# Reshaping a minibinder for chorismate mutase

Our target was chorismate mutase from [Eubacterium] infirmum.

Target sequence: MIELKKCRDKIDGIDREILKLFEERMHVVRDVADIKKANGIGICDSVRERELIKDKKDMGEGELSEYVEALFEKIMELSKQYQSRCLEEKL

Starting binder: GEEEILSPEELKAAKAKLRKALKENLKAADLNMKYYKKYEKAKDKGEDAKAAKAAYEKYEKEVEDLSEEQKKLMKAINASENN

A model of the two together, with the target as the first chain:
């Protein structure tokens, strides 16, 4: 069905942009980890994390807000894991 | 100023402690989020949320304590490696 293929092609293009932006974000996260190690700052701040996720949820379209919340919860989880790995690599 | 400079053996031990604290901190942060979401669900449904609240507050405190431990260890390691 041609209309379904058009939607799949659009999603494929969007997915490439999501991947690009996510990788760009993770490069910045590595820099954050380096700064935290140099300045003796802990990686995890649960209260701040919840505030940041709420801010993104509130920025999302009403119908999508719970999906945005879940997305950024996962992004923050992966960010903390990567920061810890980056810090460990420099020990 | 005078800074505590770790011996080679102490530096190795501090790095091992930091690796352990990082792992434990990630686990505590995951549990904090898990129980915070359980607390929110129970509260939104008008259900008893006391156990979930106690749990997320416990793990929130653990995250804070482990973050402070990380801070102390990183400072000692940094001071010892900059000399």
């Amino acid at each position: 069905m041609i209309e379904l293929k058009k939607c799949r092609d659009k999603i494929d293009g969007i997915d490439r942009e999501i991947l690009k932006l996510f990788e760009e974000r993770m490069h910045v996260v590595r820099d954050v980890a380096d700064i935290k190690k140099a300045n003796g700052i802990g990686i995890c701040d649960s209260v701040r994390e919840r505030e940041l996720i709420k801010d993104k949820k509130d920025m999302g379209e009403g119908e999508l807000s719970e999906y945005v919340e879940a997305l950024f919860e996962k992004i923050m989880e992966l960010s903390k894991q990567y920061q810890s790995r980056c810090l460990e690599e420099k020990l | 100023g005078e800074e505590e400079i770790l011996s080679p053996e102490e530096l190795k031990a501090a790095k091992a402690k930091l690796r352990k604290a990082l792992k434990e901190n990630l686990k505590a942060a995951d549990l904090n989020m898990k129980y915070y979401k359980k607390y929110e669900k129970a509260k939104d449904k008008g259900e008893d949320a006391k156990a979930a609240k106690a749990a997320y507050e416990k793990y929130e405190k653990e995250v804070e304590d482990l973050s402070e431990e990380q801070k102390k260890l990183m400072k000692a390691i940094n001071a010892s490696e900059n000399n």

Every structure here was modeled, and every binding outcome is a prediction rather than a measurement.

## K15P, I77P and N78Y

Let's begin with K15P, I77P and N78Y, a large predicted loss against the starting design. Binder Lys15 had rested against target Leu91, and binder Asn78 had hydrogen-bonded to target Lys37 and Ala38. Afterward, the binder could not be placed reliably. Prolines may have disrupted both helices, though we can't separate their effect from the tyrosine's.

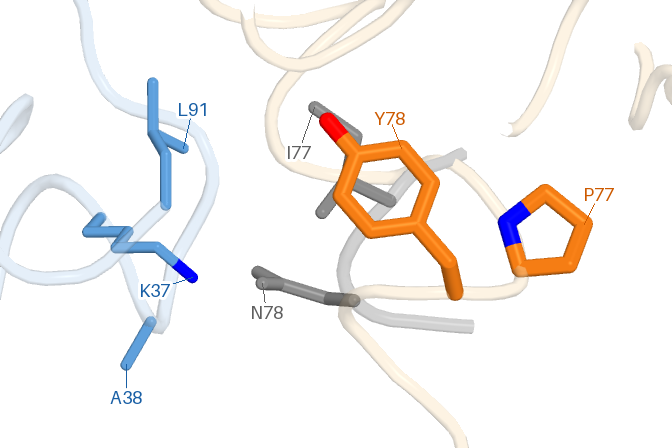
N78Y and I77P overlaid on the earlier pose near target Lys37, Ala38 and Leu91, with old side chains gray, new ones orange and target residues blue. Throughout, dashed lines are the polar contacts of just the one model drawn; some don't hold up in repeat predictions, and the text doesn't count them.

## L22V, Y36R and E60V

With L22V, Y36R and E60V, the design was inferior to the start by the score. Binder Val22 traded target Leu87 for Ser84, and binder Arg36 added a salt bridge to target Glu73. But the bridge from binder Glu60 to target Arg50 disappeared, and perhaps the new pairing could not compensate.

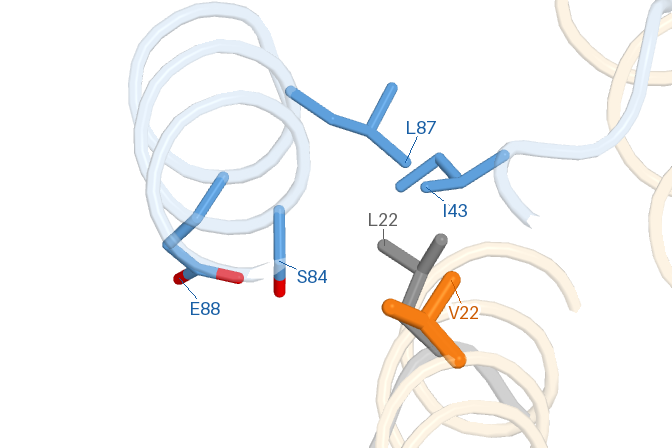
L22V beside target Ile43, Ser84 and Leu87.

## L18K, E60D and Q70L

Next came L18K, E60D and Q70L, and a large predicted loss. No dependable pose emerged, so consider what was replaced. Binder Leu18 had nestled against target Leu87 and Leu91, poor company for a charge. Aspartate shortened the reach toward target Arg50, and leucine lacked the amide binder Gln70 had offered the backbone of target Ile43. Any of these could have mattered.

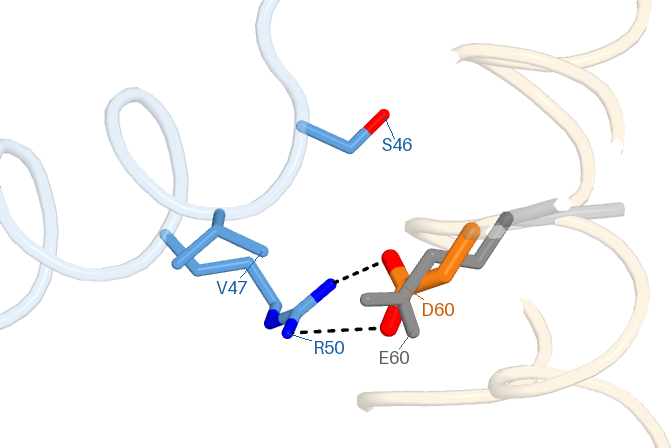
E60D near target Ser46, Val47 and Arg50.

## L26A, Q70H and K75V

L26A, Q70H and K75V proved far inferior by the score, leaving the start in the lead. The new placement was uncertain. Binder Lys75 had no lasting contact, so suspicion fell on shrinking Leu26, which had covered target Lys80, Gln81 and Ser84, or on again replacing binder Gln70.

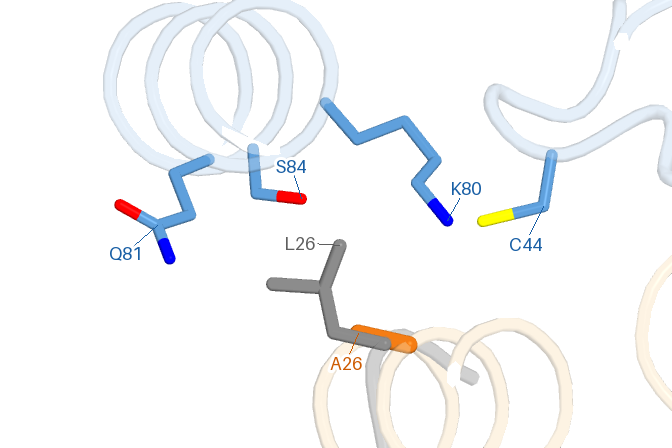
L26A facing target Lys80, Gln81 and Ser84.

## A29S and K71H

The pair A29S and K71H delivered a predicted gain and became the best design so far. Binder Ser29 stayed against target Cys44 while adding a hydrogen bond to Lys80. Binder His71 likewise stayed against target Gly40 and bonded to its backbone. Notice the shared pattern: each swap kept a contact and added a polar one, and either might explain the gain.

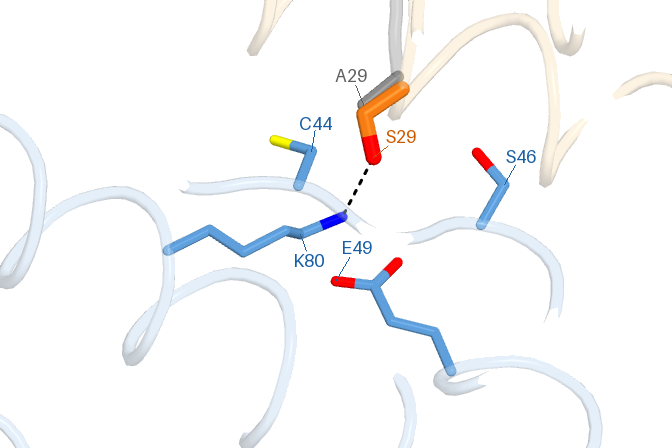
A29S with target Cys44, Glu49 and Lys80.

## L26F, K37R and Y56R

Adding L26F, K37R and Y56R to that design caused a large predicted loss. Binder Phe26 and Arg37 kept their predecessors' partners, while position 56 gave up only a glancing touch on target Arg50. Elsewhere, binder Asn32 lost its bond to target Ser46, and target Leu87 passed from binder Leu22 to Met74. These modest shifts didn't readily explain such a drop.

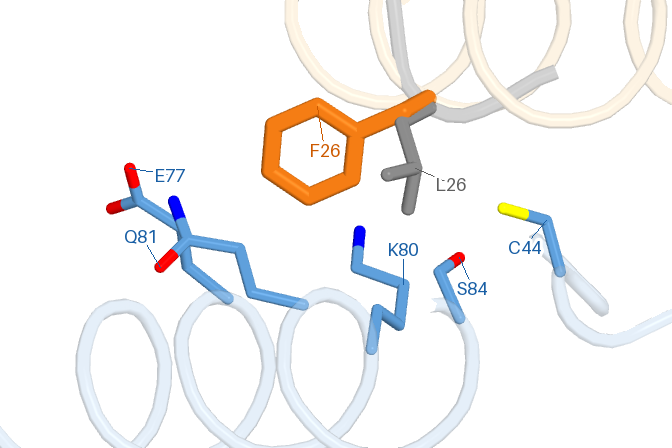
L26F near target Glu77, Lys80 and Gln81.

## K15L, H71S and N78W

By the score, K15L, H71S and N78W were far inferior to the best design so far, and they yielded no trustworthy pose. The binder residues they replaced had met target Leu91, Gly40 and Lys37, respectively. Serine may have been too short to stand in for histidine, or tryptophan too bulky for asparagine's hydrogen-bonding site.

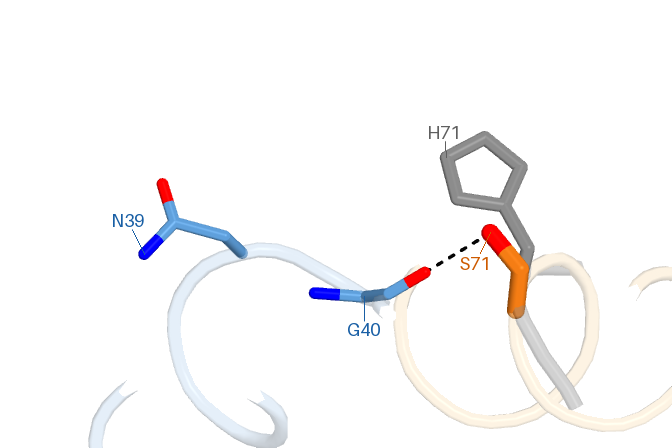
H71S beside target Asn39 and Gly40.

## L22V and L66Y

What about L22V with L66Y? The prediction was essentially unchanged, and the pair was not kept. Binder Val22 touched target Ile43 instead of Leu87, one hydrophobic neighbor for another, while binder Tyr66 found no steady partner. Valine's apparent tolerance here suggested that the earlier loss with L22V came from Y36R or E60V.

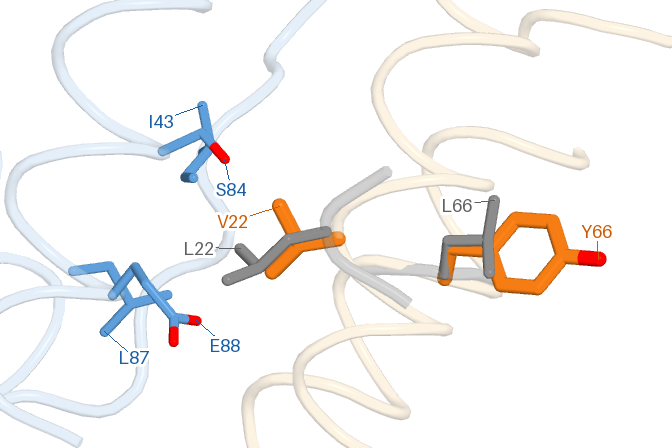
L22V and L66Y, with target Ile43, Ser84 and Leu87.

## N25Q, K37L and S67N

Together, N25Q, K37L and S67N were superior by the score, and all three were carried forward. Binder Leu37 gave up lysine's salt bridge to target Glu73 but lay against Ile53, Glu69 and Glu73, and binder Met33 also reached target Ile53 and Glu73. Binder Gln25 stayed on target Cys44, while binder Asn67 kept the bond to that residue's backbone and added contact with target Gly42. Broader packing plausibly outweighed the lost charge pair.

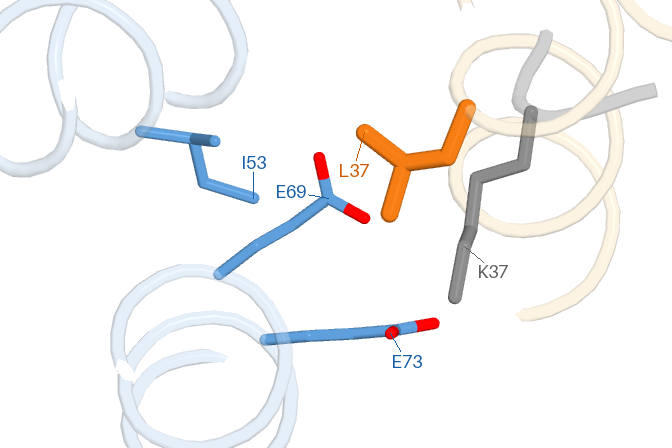
K37L with target Ile53, Glu69 and Glu73.

## R19W, L26Y and N78I

On this new background, R19W, L26Y and N78I produced a large predicted loss, with no reliable placement. Bulky rings replaced binder Arg19, which had lain along target Glu88 and Leu91, and binder Leu26. Isoleucine also removed the amide that had bonded to target Lys37. Crowding, lost hydrogen bonding or both may have contributed.

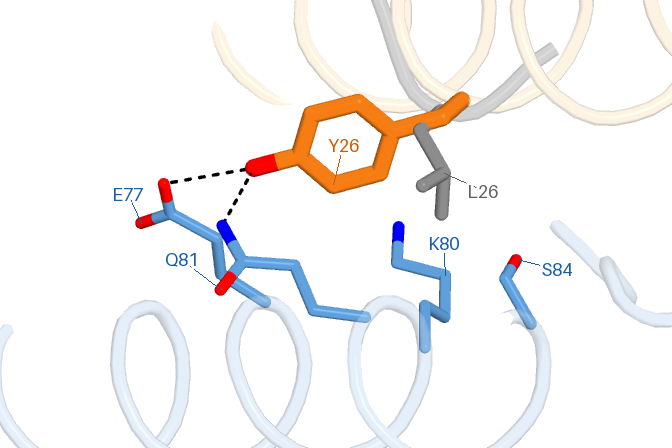
L26Y near target Lys80, Gln81 and Ser84.

## K17E, L22V and D30K

K17E, L22V and D30K brought a predicted gain, giving us a new best design so far. Look at the charges. Binder Asp30 had bridged to target Lys80, but it also sat near the negative target Glu77. Lysine turned that repulsion into a salt bridge with Glu77. Binder Glu17 made no steady contact, and Val22 met target Ile43 and Ser84. The reversal at position 30 seemed the likeliest cause, although it was never tested alone.

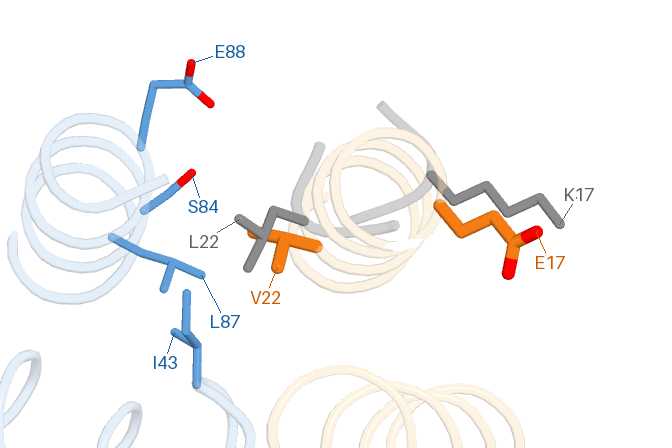
L22V and K17E, with target Ile43, Ser84 and Leu87.

## E24Q, L66Y and S80T

The swaps E24Q, L66Y and S80T came out about level by the score and were left behind. None of these binder positions engaged the target steadily, before or after, which probably explains the indifference.

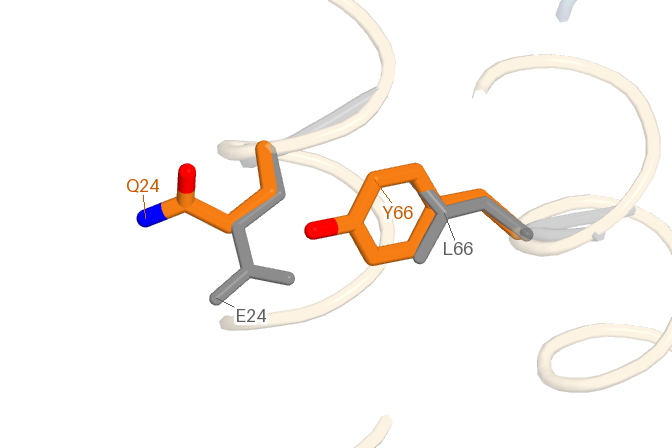
E24Q and L66Y, with no target residue close enough to draw.

## E69L and S80T

Pairing E69L with S80T made no appreciable predicted difference, so the best design so far stood. Both binder positions remained off the interface, leaving the new leucine no steady partner on the target.

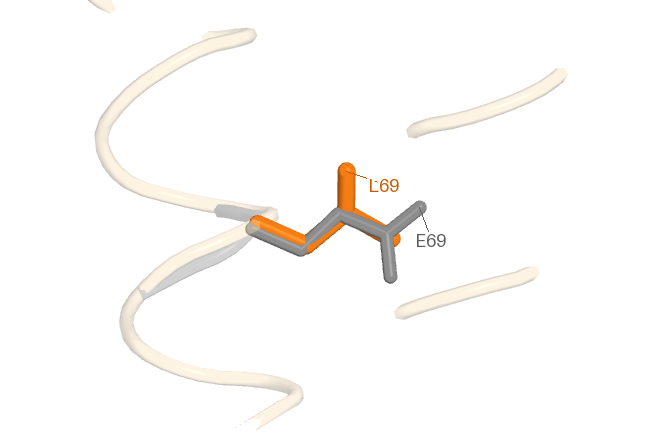
E69L on the binder, with no target residue within drawing range.

## Y36T, V63I and N67S

For Y36T, V63I and N67S, the result was a predicted loss. Binder Thr36 still touched target Arg50, and binder Ile63 still touched target Cys44, but binder Ser67 merely grazed target Gly42 and Cys44, without the backbone bond. Serine had made that bond in the starting design, so its reach apparently depended on its surroundings. Binder Asn32 also let go of target Ser46.

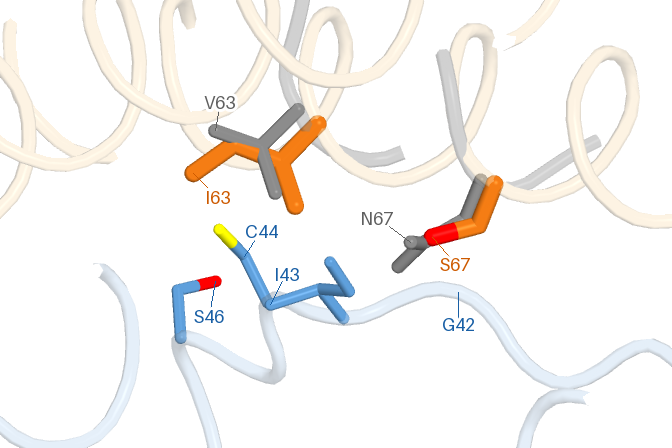
N67S and V63I near target Gly42, Ile43 and Cys44.

## E4K and L66Y

A design carrying E4K and L66Y roughly tied by the score and was not adopted. Neither binder position held a target contact before or after. Binder Leu37 regained target Ile53, without evident benefit.

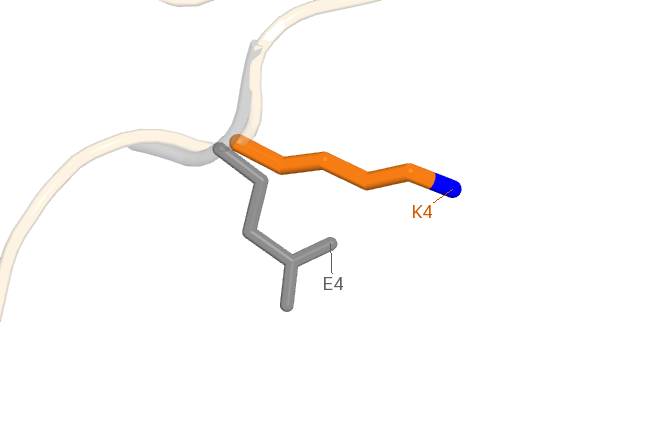
E4K, with no target residue near enough to show.

## Q25S, L26N and N67R

Q25S, L26N and N67R left the design inferior by the score. Binder Ser25 only brushed target Cys44, losing glutamine's packing and backbone bond. Binder Asn26 exchanged packing against target Lys80 for a hydrogen bond to Ser84, while binder Arg67 bonded to the backbones of target Gly42 and Cys44. The new hydrogen bonds seemingly did not repay the lost packing.

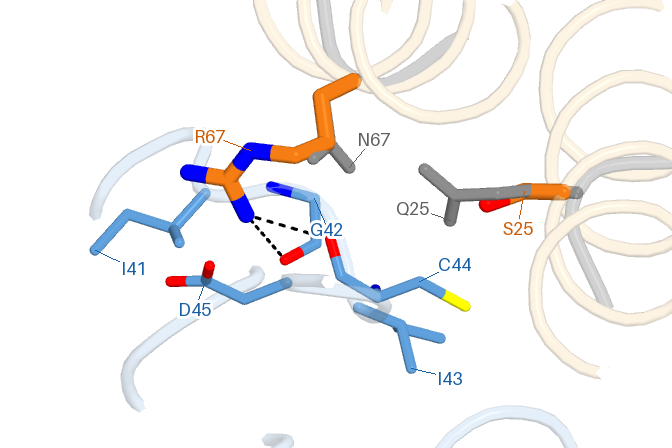
N67R and Q25S beside target Gly42, Ile43 and Cys44.

## What the predictions favored

The overall best design combined K17E, L22V, N25Q, A29S, D30K, K37L, S67N and K71H. It showed a large predicted gain over the start, with a confidently modeled interface.

Its sequence: GEEEILSPEELKAAKAELRKAVKEQLKASKLNMKYYLKYEKAKDKGEDAKAAKAAYEKYEKEVEDLNEEQHKLMKAINASENN

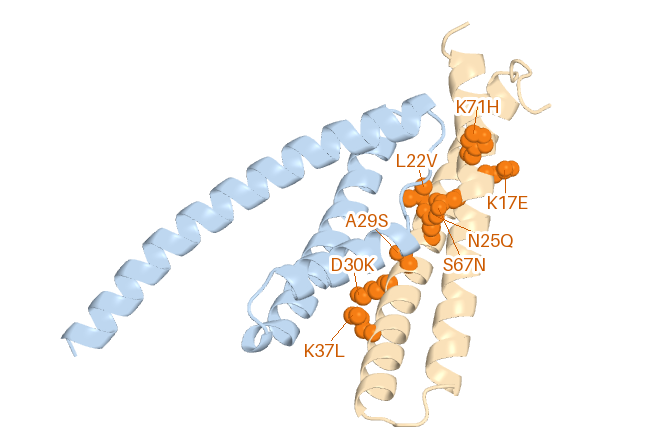
The whole final complex, with the target pale blue, the binder pale orange and side chains changed from the start as orange spheres.

So what should you take away? First, the predictions favored holding the target loop from Gly40 to Cys44 by its backbone, using polar side chains with enough reach: binder Gln25, Asn67, Gln70 and His71. Binder Val63 and Met74 supplied packing there, and Asn78 bonded to nearby target Lys37.

Second, they favored aliphatic packing: binder Leu18 against target Leu87 and Leu91, valine or leucine at binder position 22, binder Leu26 along target Lys80, and binder Met33 and Leu37 around target Glu73. Polar partners completed the fit, with binder Ser29, Lys30, Asn32 and Glu60 meeting target Lys80, Glu77, Ser46 and Arg50, respectively.

Finally, they argued against helical prolines, a charge at binder position 18 and an acid facing target Glu77. Every design that replaced binder Leu26, Glu60, Gln70 or Asn78 suffered a predicted loss, although always alongside other swaps. Changes confined to positions off the interface did little. The favored route was to preserve those likely anchors while improving packing and charge matching beside them.